Changes to an antibody Fv against a bacterial nitrite reductase

The target was an ammonia-forming cytochrome nitrite reductase from bacteria, possibly a single domain of it.

Target sequence (residues cited without a prefix): MAGGRTEGSRGGHPAPDLELRNRALDELVALIHDLAASRTGGRSDEALAGARALQRKAQFMVDFVEAENSMGFHAPQEAARILGEAIDYARQGQLALRGELSPRP

Starting Fv (heavy chain H: and light chain L:, each numbered sequentially): VH: QVQLVQSGAEVKKPGSSVKVSCKASGGIPRFVVWIWVRQAPGQGLEWMGRILEPFGIANYAQKFQGRVTITADKSTTTAYMELSSLRSEDTAVYYCARFSGGRGRKPTLDWGQGTLVTVSS VL: DIQMTQSPSTLSASVGDRVTITCRASQSVSDSLAWYQQKPGKAPKLLIYKASNLHSGVPSRFSGSGSGTEFTLTISSLQPDDFATYYCQQGYQLPFTFGQGTKLEIK

Predicted complex (target, then binder):
Amino acid sequence: MAGGRTEGSRGGHPAPDLELRNRALDELVALIHDLAASRTGGRSDEALAGARALQRKAQFMVDFVEAENSMGFHAPQEAARILGEAIDYARQGQLALRGELSPRP
Amino acid sequence: QVQLVQSGAEVKKPGSSVKVSCKASGGIPRFVVWIWVRQAPGQGLEWMGRILEPFGIANYAQKFQGRVTITADKSTTTAYMELSSLRSEDTAVYYCARFSGGRGRKPTLDWGQGTLVTVSS
Amino acid sequence: DIQMTQSPSTLSASVGDRVTITCRASQSVSDSLAWYQQKPGKAPKLLIYKASNLHSGVPSRFSGSGSGTEFTLTISSLQPDDFATYYCQQGYQLPFTFGQGTKLEIK
């Protein structure tokens, strides 16, 4: 499910969308680990449904950006917007598992 | 391979609207992007817009902003492109394309057969 | 919008020839450049993506090069099946604009 972290910077010209992609992946991995821990700790499927939906949304956005980038159809500004949404969804899922915020649909 | 089948040719009057459908057969991809491109007779390809399914994120070329709406229906695996306030220069073959795949799988780009829309005064 | 300009508009060549089609972007598109082949009455077919990568199933006589604003598509030994119109498309900035096309006529 979660992709591997891609290392990279090139001289004095960092790759901002790579940095944002890695940040999104880190948040997604954290959410996946929190979901696994919550399941092992006895949380029901119903209690995890919101966080799982947020995990699926974040994962699809990362997968889309990676696929378009591999084909060279990736506007940097739009990619940043999509990756920002992925980060937001993953953080919301993590918070929902801690009981701080309700997951959004 | 995935096949995309578009709705049939249409003849329209200026000022009206057209809605072209594009149905995918086979496969359940992990993500889908529907793309619409048109080609006026004897002319080149023109990118119109796209929609990222299932999130409903759409982007349109500025030329069509306000006149084009691209939608998708996951339950029927069909995308639609609606172009309103038609003019004679909108006469073209309209193509759908579908970019699909997921992490760990090679992405694919599939094309529909094209739909001729003729706008006659 | 980024304008993509192809040259030449029409190219006549014989089977066996090496042909080169060029594409110029009005501003840098990095390596976000694709080449398509289109035959009359058919949808476009992807040949090259990301400037130089050959798409699956495309004959090795096709190659792409360039970055930034200048790109080329080369057919090393023209075959009868290569009669078509060729388009470049930039994928760097929405809308993902196409070049105006190059019609390749085989003598």

All structures and effects on binding described here were computed, not measured.

1. All told, the H:L52A design was predicted to bind more strongly than the starting Fv. In CDR-H2, H:Leu52 had rested against Phe64 on a target helix, and the smaller alanine kept that contact. Elsewhere, L:Ser32 gained a hydrogen bond to His74, H:Ile57 and L:Lys50 reached Ile82 and Met71, and H:Arg103 no longer lay near the like-charged Arg21. Removing bulk may have let the Fv settle more comfortably. The change was carried forward.

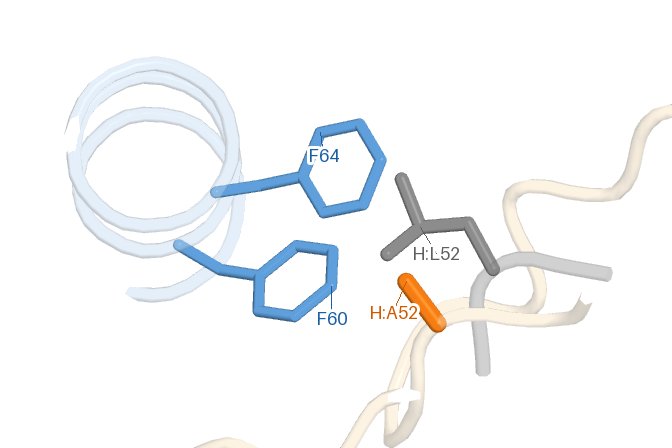
H:L52A beside Phe60 and Phe64, with the old side chain in gray, the new one in orange and target residues in blue. In every panel, a dashed line is a polar contact in that particular model; a bond that most other predictions lack is treated as absent in the text.

2. With H:V33I + H:R50Y set against the best design so far, the predicted advantage in binding went to the existing design. Isoleucine at H:33 in CDR-H1 touched Phe64 as valine had. In CDR-H2, tyrosine retained the contact of H:Arg50 with Phe64 but, being uncharged, gave up its salt bridge to Glu68. The L:Ser32 hydrogen bond to His74 also disappeared. The lost charge pair was a plausible cause, though neither change was tested alone.

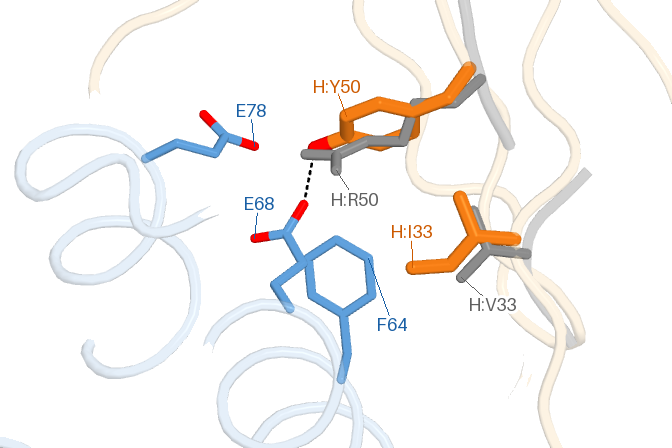
H:V33I + H:R50Y with Phe64, Glu68 and Glu78.

3. The H:F31L + H:F55L design was expected to bind about as tightly as the best design so far, and was not kept. In CDR-H1, leucine at H:31 preserved contact with Phe60 and Phe64 and exchanged Ala67 for Asp63. In CDR-H2, leucine at H:55 stayed on Phe60 and exchanged Lys57 for Met61. This largely nonpolar helix face apparently accepted aliphatic side chains in place of aromatic rings.

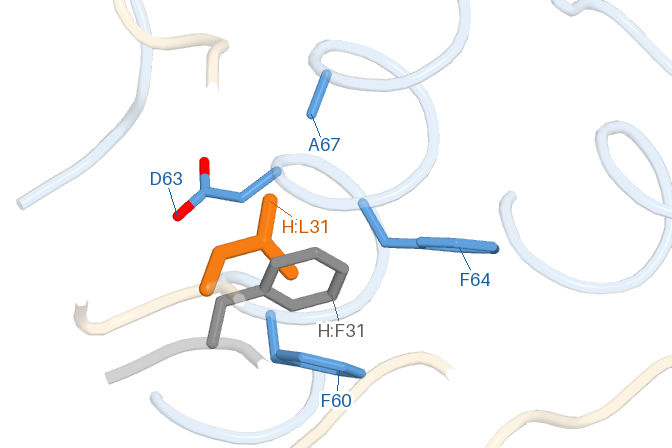
H:F31L with Phe60, Asp63, Phe64 and Ala67.

4. For L:H55Y, modelled binding was on par with that of the best design so far. Neither histidine nor tyrosine at this CDR-L2 position made a lasting contact with the target, which probably explained the indifference. L:His55 was retained.

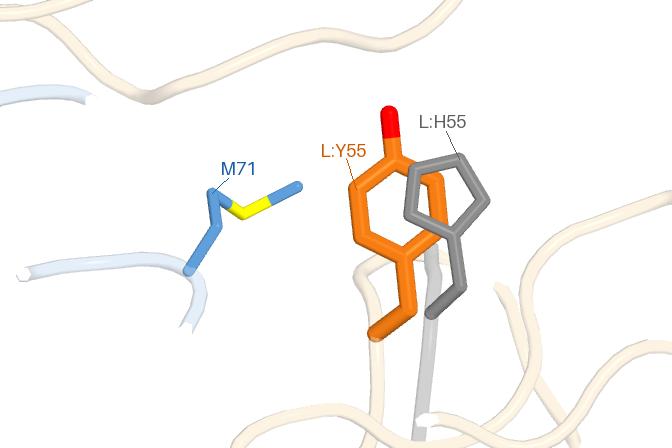
L:H55Y shown with Met71.

5. Overall, the L:F96Y design was predicted to bind no differently from the best design so far. In CDR-L3, L:Phe96 had lain against Phe73 and Ala75 in a target loop. Tyrosine kept the Phe73 contact but lost Ala75, and its added hydroxyl formed no hydrogen bond with the target in this model. The change was set aside.

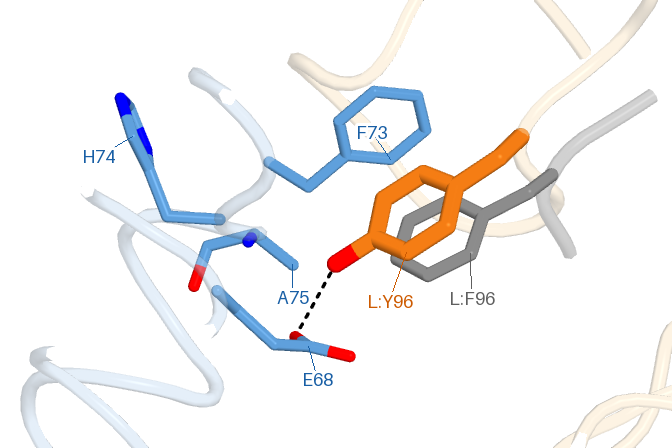
L:F96Y with Glu68, Phe73, His74 and Ala75.

6. Between H:V33L + L:S32V and the best design so far, computed binding favored the latter. Leucine at H:33 still touched Phe64. In CDR-L1, L:Ser32 had hydrogen-bonded to His74 and the Gly72 backbone; valine, lacking a hydroxyl, merely leaned on Gly72. L:Lys50 also lost Met71. The missing hydrogen bonds offered one explanation, but this design and design 2 both enlarged H:Val33, so crowding there remained possible.

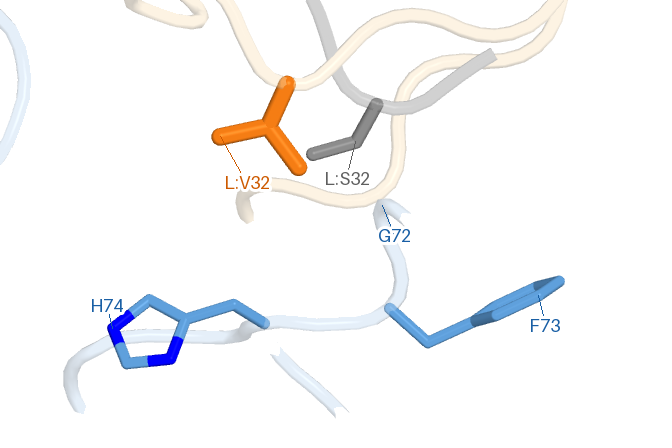
L:S32V with Gly72, Phe73 and His74.

7. The H:G101K design was expected to bind more tightly than the best design so far. In CDR-H3, glycine had only grazed Ala67, whereas lysine lay against it, and L:Tyr92 gained contact with Pro16. No salt bridge appeared, so the benefit may have come from the hydrocarbon portion of lysine or from a less flexible loop. The change joined H:L52A.

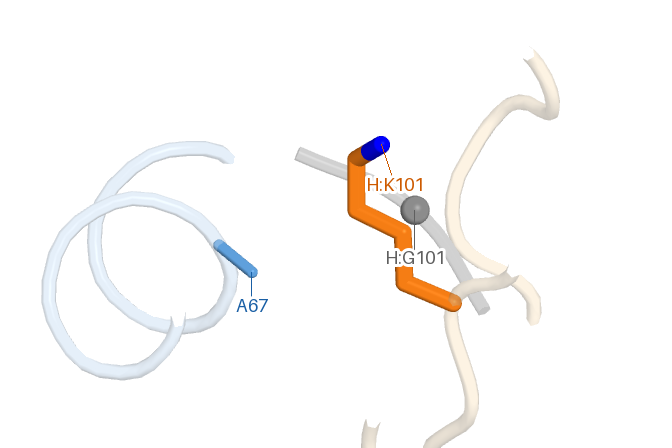
H:G101K beside Ala67.

8. For H:F31N + L:K50A, predicted binding was far weaker than that of the best design so far. H:Phe31 had spread across Phe60, Asp63, Phe64 and Ala67, but asparagine touched only Asp63. In CDR-L2, alanine scarcely reached Met71 and Gly72, which L:Lys50 had covered. Other contacts shifted too, with H:Arg30 leaving Phe60 and H:Pro54 leaving Phe64. Given the tolerance of leucine in design 3, H:31 may have needed nonpolar bulk, although the shortened L:50 could equally have contributed.

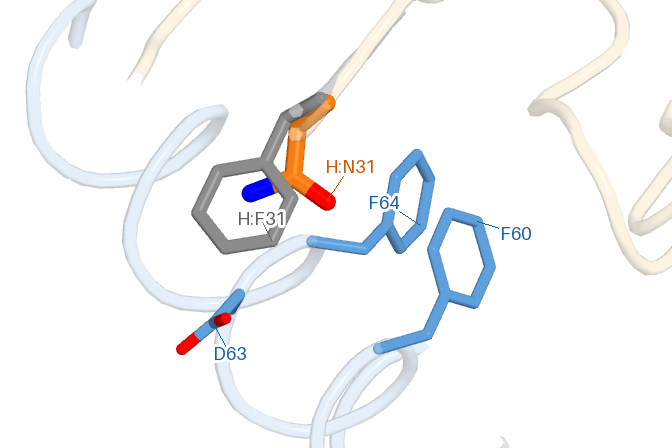
H:F31N with Phe60, Asp63 and Phe64, the old binder laid onto the new pose.

9. All told, L:F96Y, now made in a design carrying H:G101K, was predicted to strengthen binding over the best design so far. Phenylalanine here touched Phe73 and His74; tyrosine kept both contacts and added a hydrogen bond to the His74 backbone. That bond had been absent in design 5, suggesting that the hydroxyl helped only when its surroundings positioned it suitably. The change was adopted.

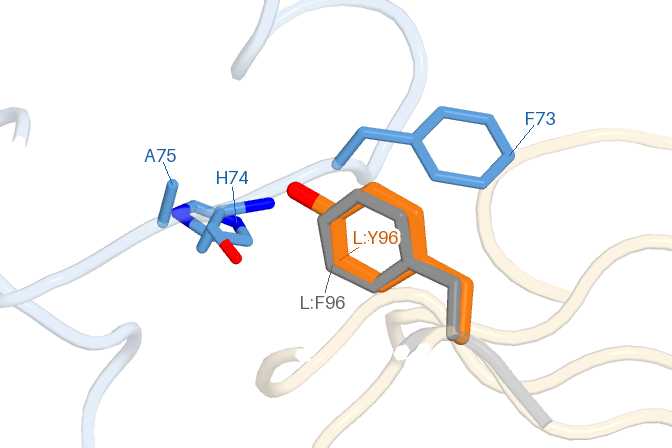
L:F96Y with Phe73, His74 and Ala75.

10. Comparing H:F99E with the best design so far gave the existing design a large predicted advantage in binding. In CDR-H3, H:Phe99 had nestled against Ala67, Glu68 and Met71. With glutamate, the binder could not be placed reliably, so its new contacts were unknown. Replacing a nonpolar ring with a negative charge near Glu68 would be expected both to remove packing and to introduce repulsion.

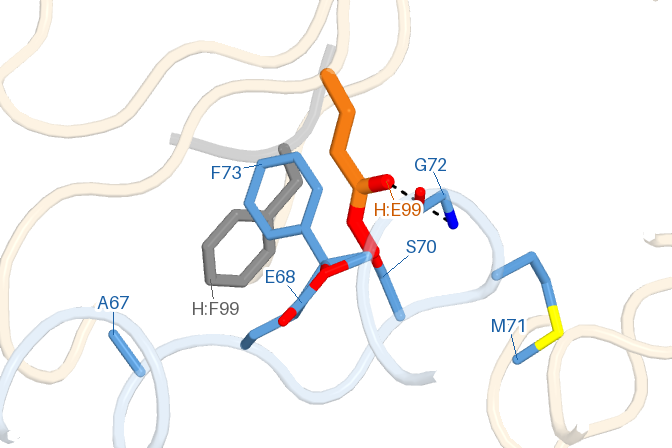
H:F99E with Ala67, Glu68, Ser70, Met71, Gly72 and Phe73.

11. The H:A52N design was expected to bind about as tightly as the best design so far. Asparagine touched Phe64 just as alanine did. Together with design 1, this suggested that the position tolerated some polarity and suited side chains smaller than leucine. H:Ala52 stayed.

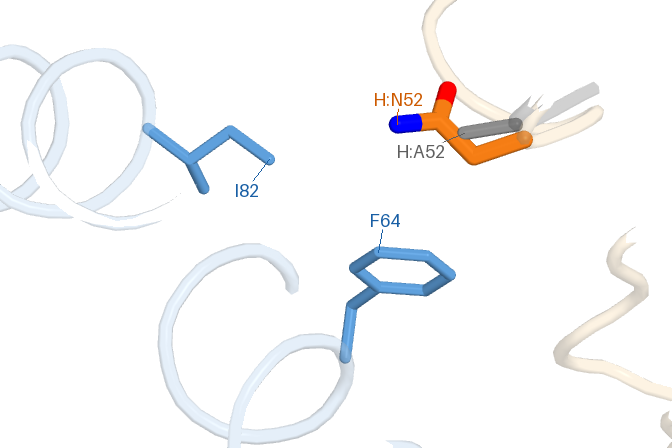
H:A52N with Phe64 and Ile82.

12. For H:I57E + H:F99P, computed binding was far weaker than that of the best design so far. H:Ile57 in CDR-H2 had touched Glu78, and H:Phe99 had covered Ala67, Glu68 and Met71, but the variant yielded no trustworthy model of the complex. Glutamate might have repelled Glu78, while proline removed the ring and constrained CDR-H3. The effects could not be separated, though design 10 had already pointed to the importance of H:Phe99.

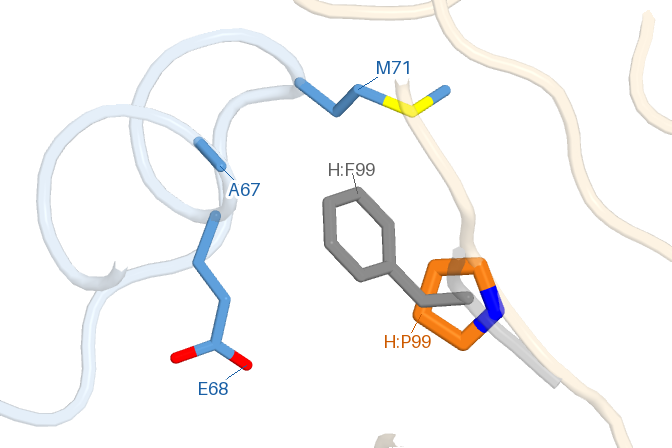
H:F99P with Ala67, Glu68 and Met71, the variant laid onto the earlier design's pose.

13. On balance, the H:N59R design was predicted to bind far more weakly than the best design so far. In CDR-H2, H:Asn59 had hydrogen-bonded to Glu78. Arginine formed a salt bridge with that residue but also came close to the positive Arg81. Despite some new contacts elsewhere, H:Arg30 lost Phe60, H:Val33 lost Glu68 and H:Pro54 lost Phe64. Repulsion and displaced packing apparently outweighed the new charge pair.

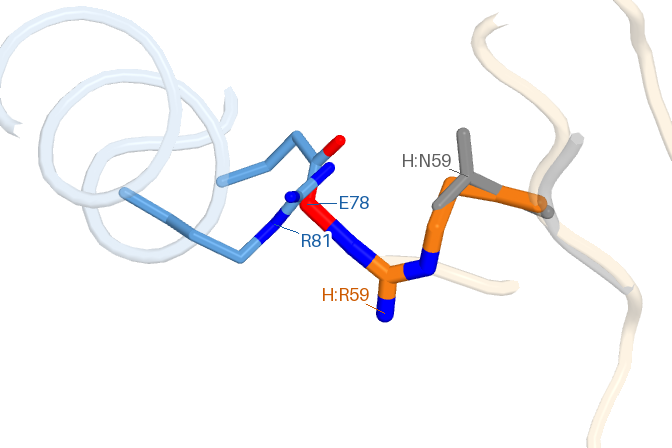
H:N59R with Glu78 and Arg81, the old binder laid onto the new pose.

14. With H:I57T + L:G91M set against the best design so far, the predicted advantage in binding went to the variant. Threonine at H:57 only brushed Glu78, which isoleucine had contacted. In CDR-L3, methionine kept the backbone-to-backbone hydrogen bond of L:Gly91 with His74 and added side-chain contact with Gly72 and Phe73. H:Ile35 and H:Phe99 also reached Phe73, while L:Gln89 left it. A more nonpolar enclosure for this ring was a plausible explanation, but the gain belonged to the pair, and both changes were kept.

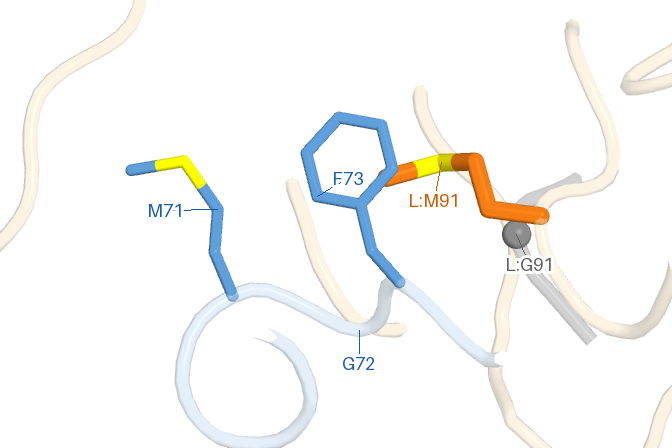
L:G91M with Met71, Gly72 and Phe73.

15. The H:F55E design was expected to bind less tightly than the best design so far. H:Phe55 had covered a hydrophobic patch formed by Phe60, Met61, Phe64 and Ile82. Of these, glutamate retained only Ile82; it formed a salt bridge with Arg81 but lay near the like-charged Glu78. Since leucine had been tolerated in design 3, the loss probably reflected a need for nonpolar cover rather than for a ring.

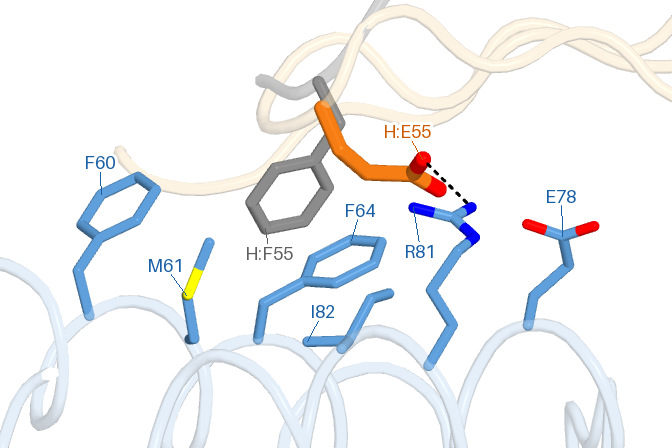
H:F55E with Phe60, Met61, Phe64, Glu78, Arg81 and Ile82.

16. For H:R50N + H:F55D, modelled binding was far weaker than that of the best design so far. Asparagine at H:50 lost the Glu68 salt bridge and made no persistent target contact. Aspartate at H:55 kept only Met61 of the hydrophobic patch, pairing with Arg81 but approaching Glu85. The backbone hydrogen bonds from L:Ser32 to Gly72 and from L:Met91 to His74 were also lost. The result agreed with designs 2 and 15, though each change's share was unknown.

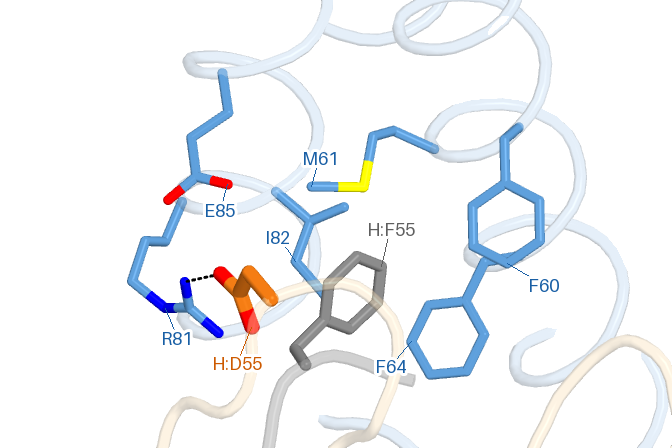
H:F55D with Phe60, Met61, Phe64, Arg81, Ile82 and Glu85.

17. All told, the H:I35L design was predicted to bind no differently from the best design so far. At this CDR-H1 position, both isomers lay against Phe73, which seemed to accept either shape. New contacts from H:Pro107 to Ser70 and from H:Leu109 and L:Leu46 to Met71 brought no evident benefit. H:Ile35 was retained.

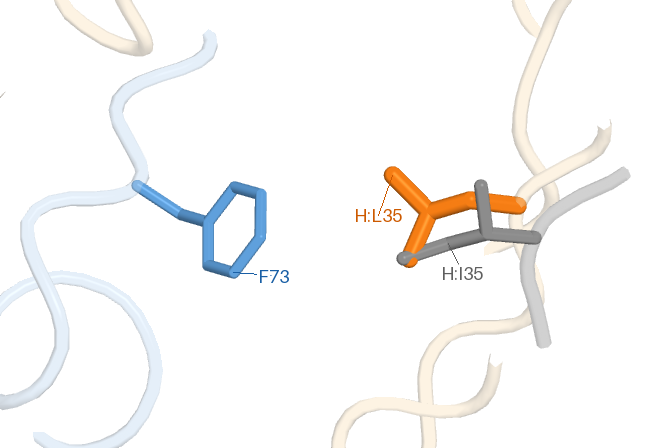
H:I35L beside Phe73.

The best design overall was design 14, carrying H:L52A + H:I57T + H:G101K + L:G91M + L:F96Y. It was predicted to bind far more strongly than the starting Fv, with a confidently modelled interface.

Final sequence: VH: QVQLVQSGAEVKKPGSSVKVSCKASGGIPRFVVWIWVRQAPGQGLEWMGRIAEPFGTANYAQKFQGRVTITADKSTTTAYMELSSLRSEDTAVYYCARFSKGRGRKPTLDWGQGTLVTVSS VL: DIQMTQSPSTLSASVGDRVTITCRASQSVSDSLAWYQQKPGKAPKLLIYKASNLHSGVPSRFSGSGSGTEFTLTISSLQPDDFATYYCQQMYQLPYTFGQGTKLEIK

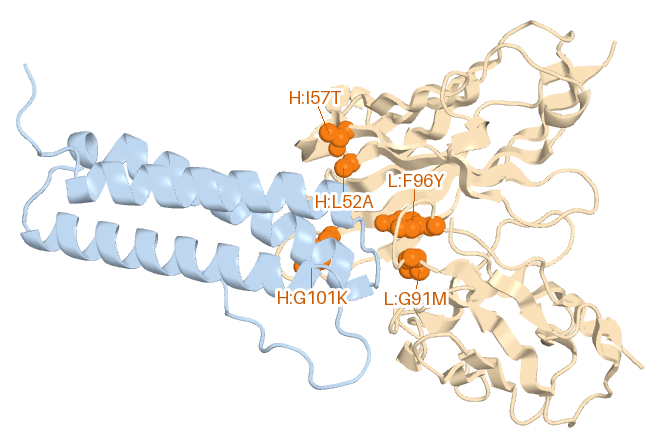
The final complex, with the target in pale blue, the binder in pale orange and side chains differing from the start as orange spheres.

The predictions favored nonpolar cover over the target's helical surface. H:Phe31 and H:Phe55 lay over Phe60 and Phe64, where leucines were tolerated together, and H:Phe99 spanned Ala67, Glu68, Met71 and Phe73. Alanine or asparagine suited H:52 beside Phe64, and lysine was preferred to glycine at H:101 beside Ala67.

At the loop from Gly72 to Ala75, the predictions favored enclosing Phe73 with H:Ile35, L:Met91 and L:Tyr96 while hydrogen-bonding to the target backbone through L:Ser32, L:Met91 and L:Tyr96. The tyrosine helped only once H:Lys101 was present. The favored polar partners elsewhere were H:Arg50 for Glu68 and the short, neutral H:Asn59 for Glu78; H:Arg30 also paired with Asp63 but was never varied.

The predictions argued against acidic residues at H:55 or H:99 and against arginine at H:59, since new salt bridges did not compensate for lost packing and nearby like charges. On the less certain evidence of paired changes, they also disfavored enlarging H:Val33, placing a small polar residue at H:31, shortening L:Lys50, and removing the H:Arg50 charge or the L:Ser32 hydroxyl.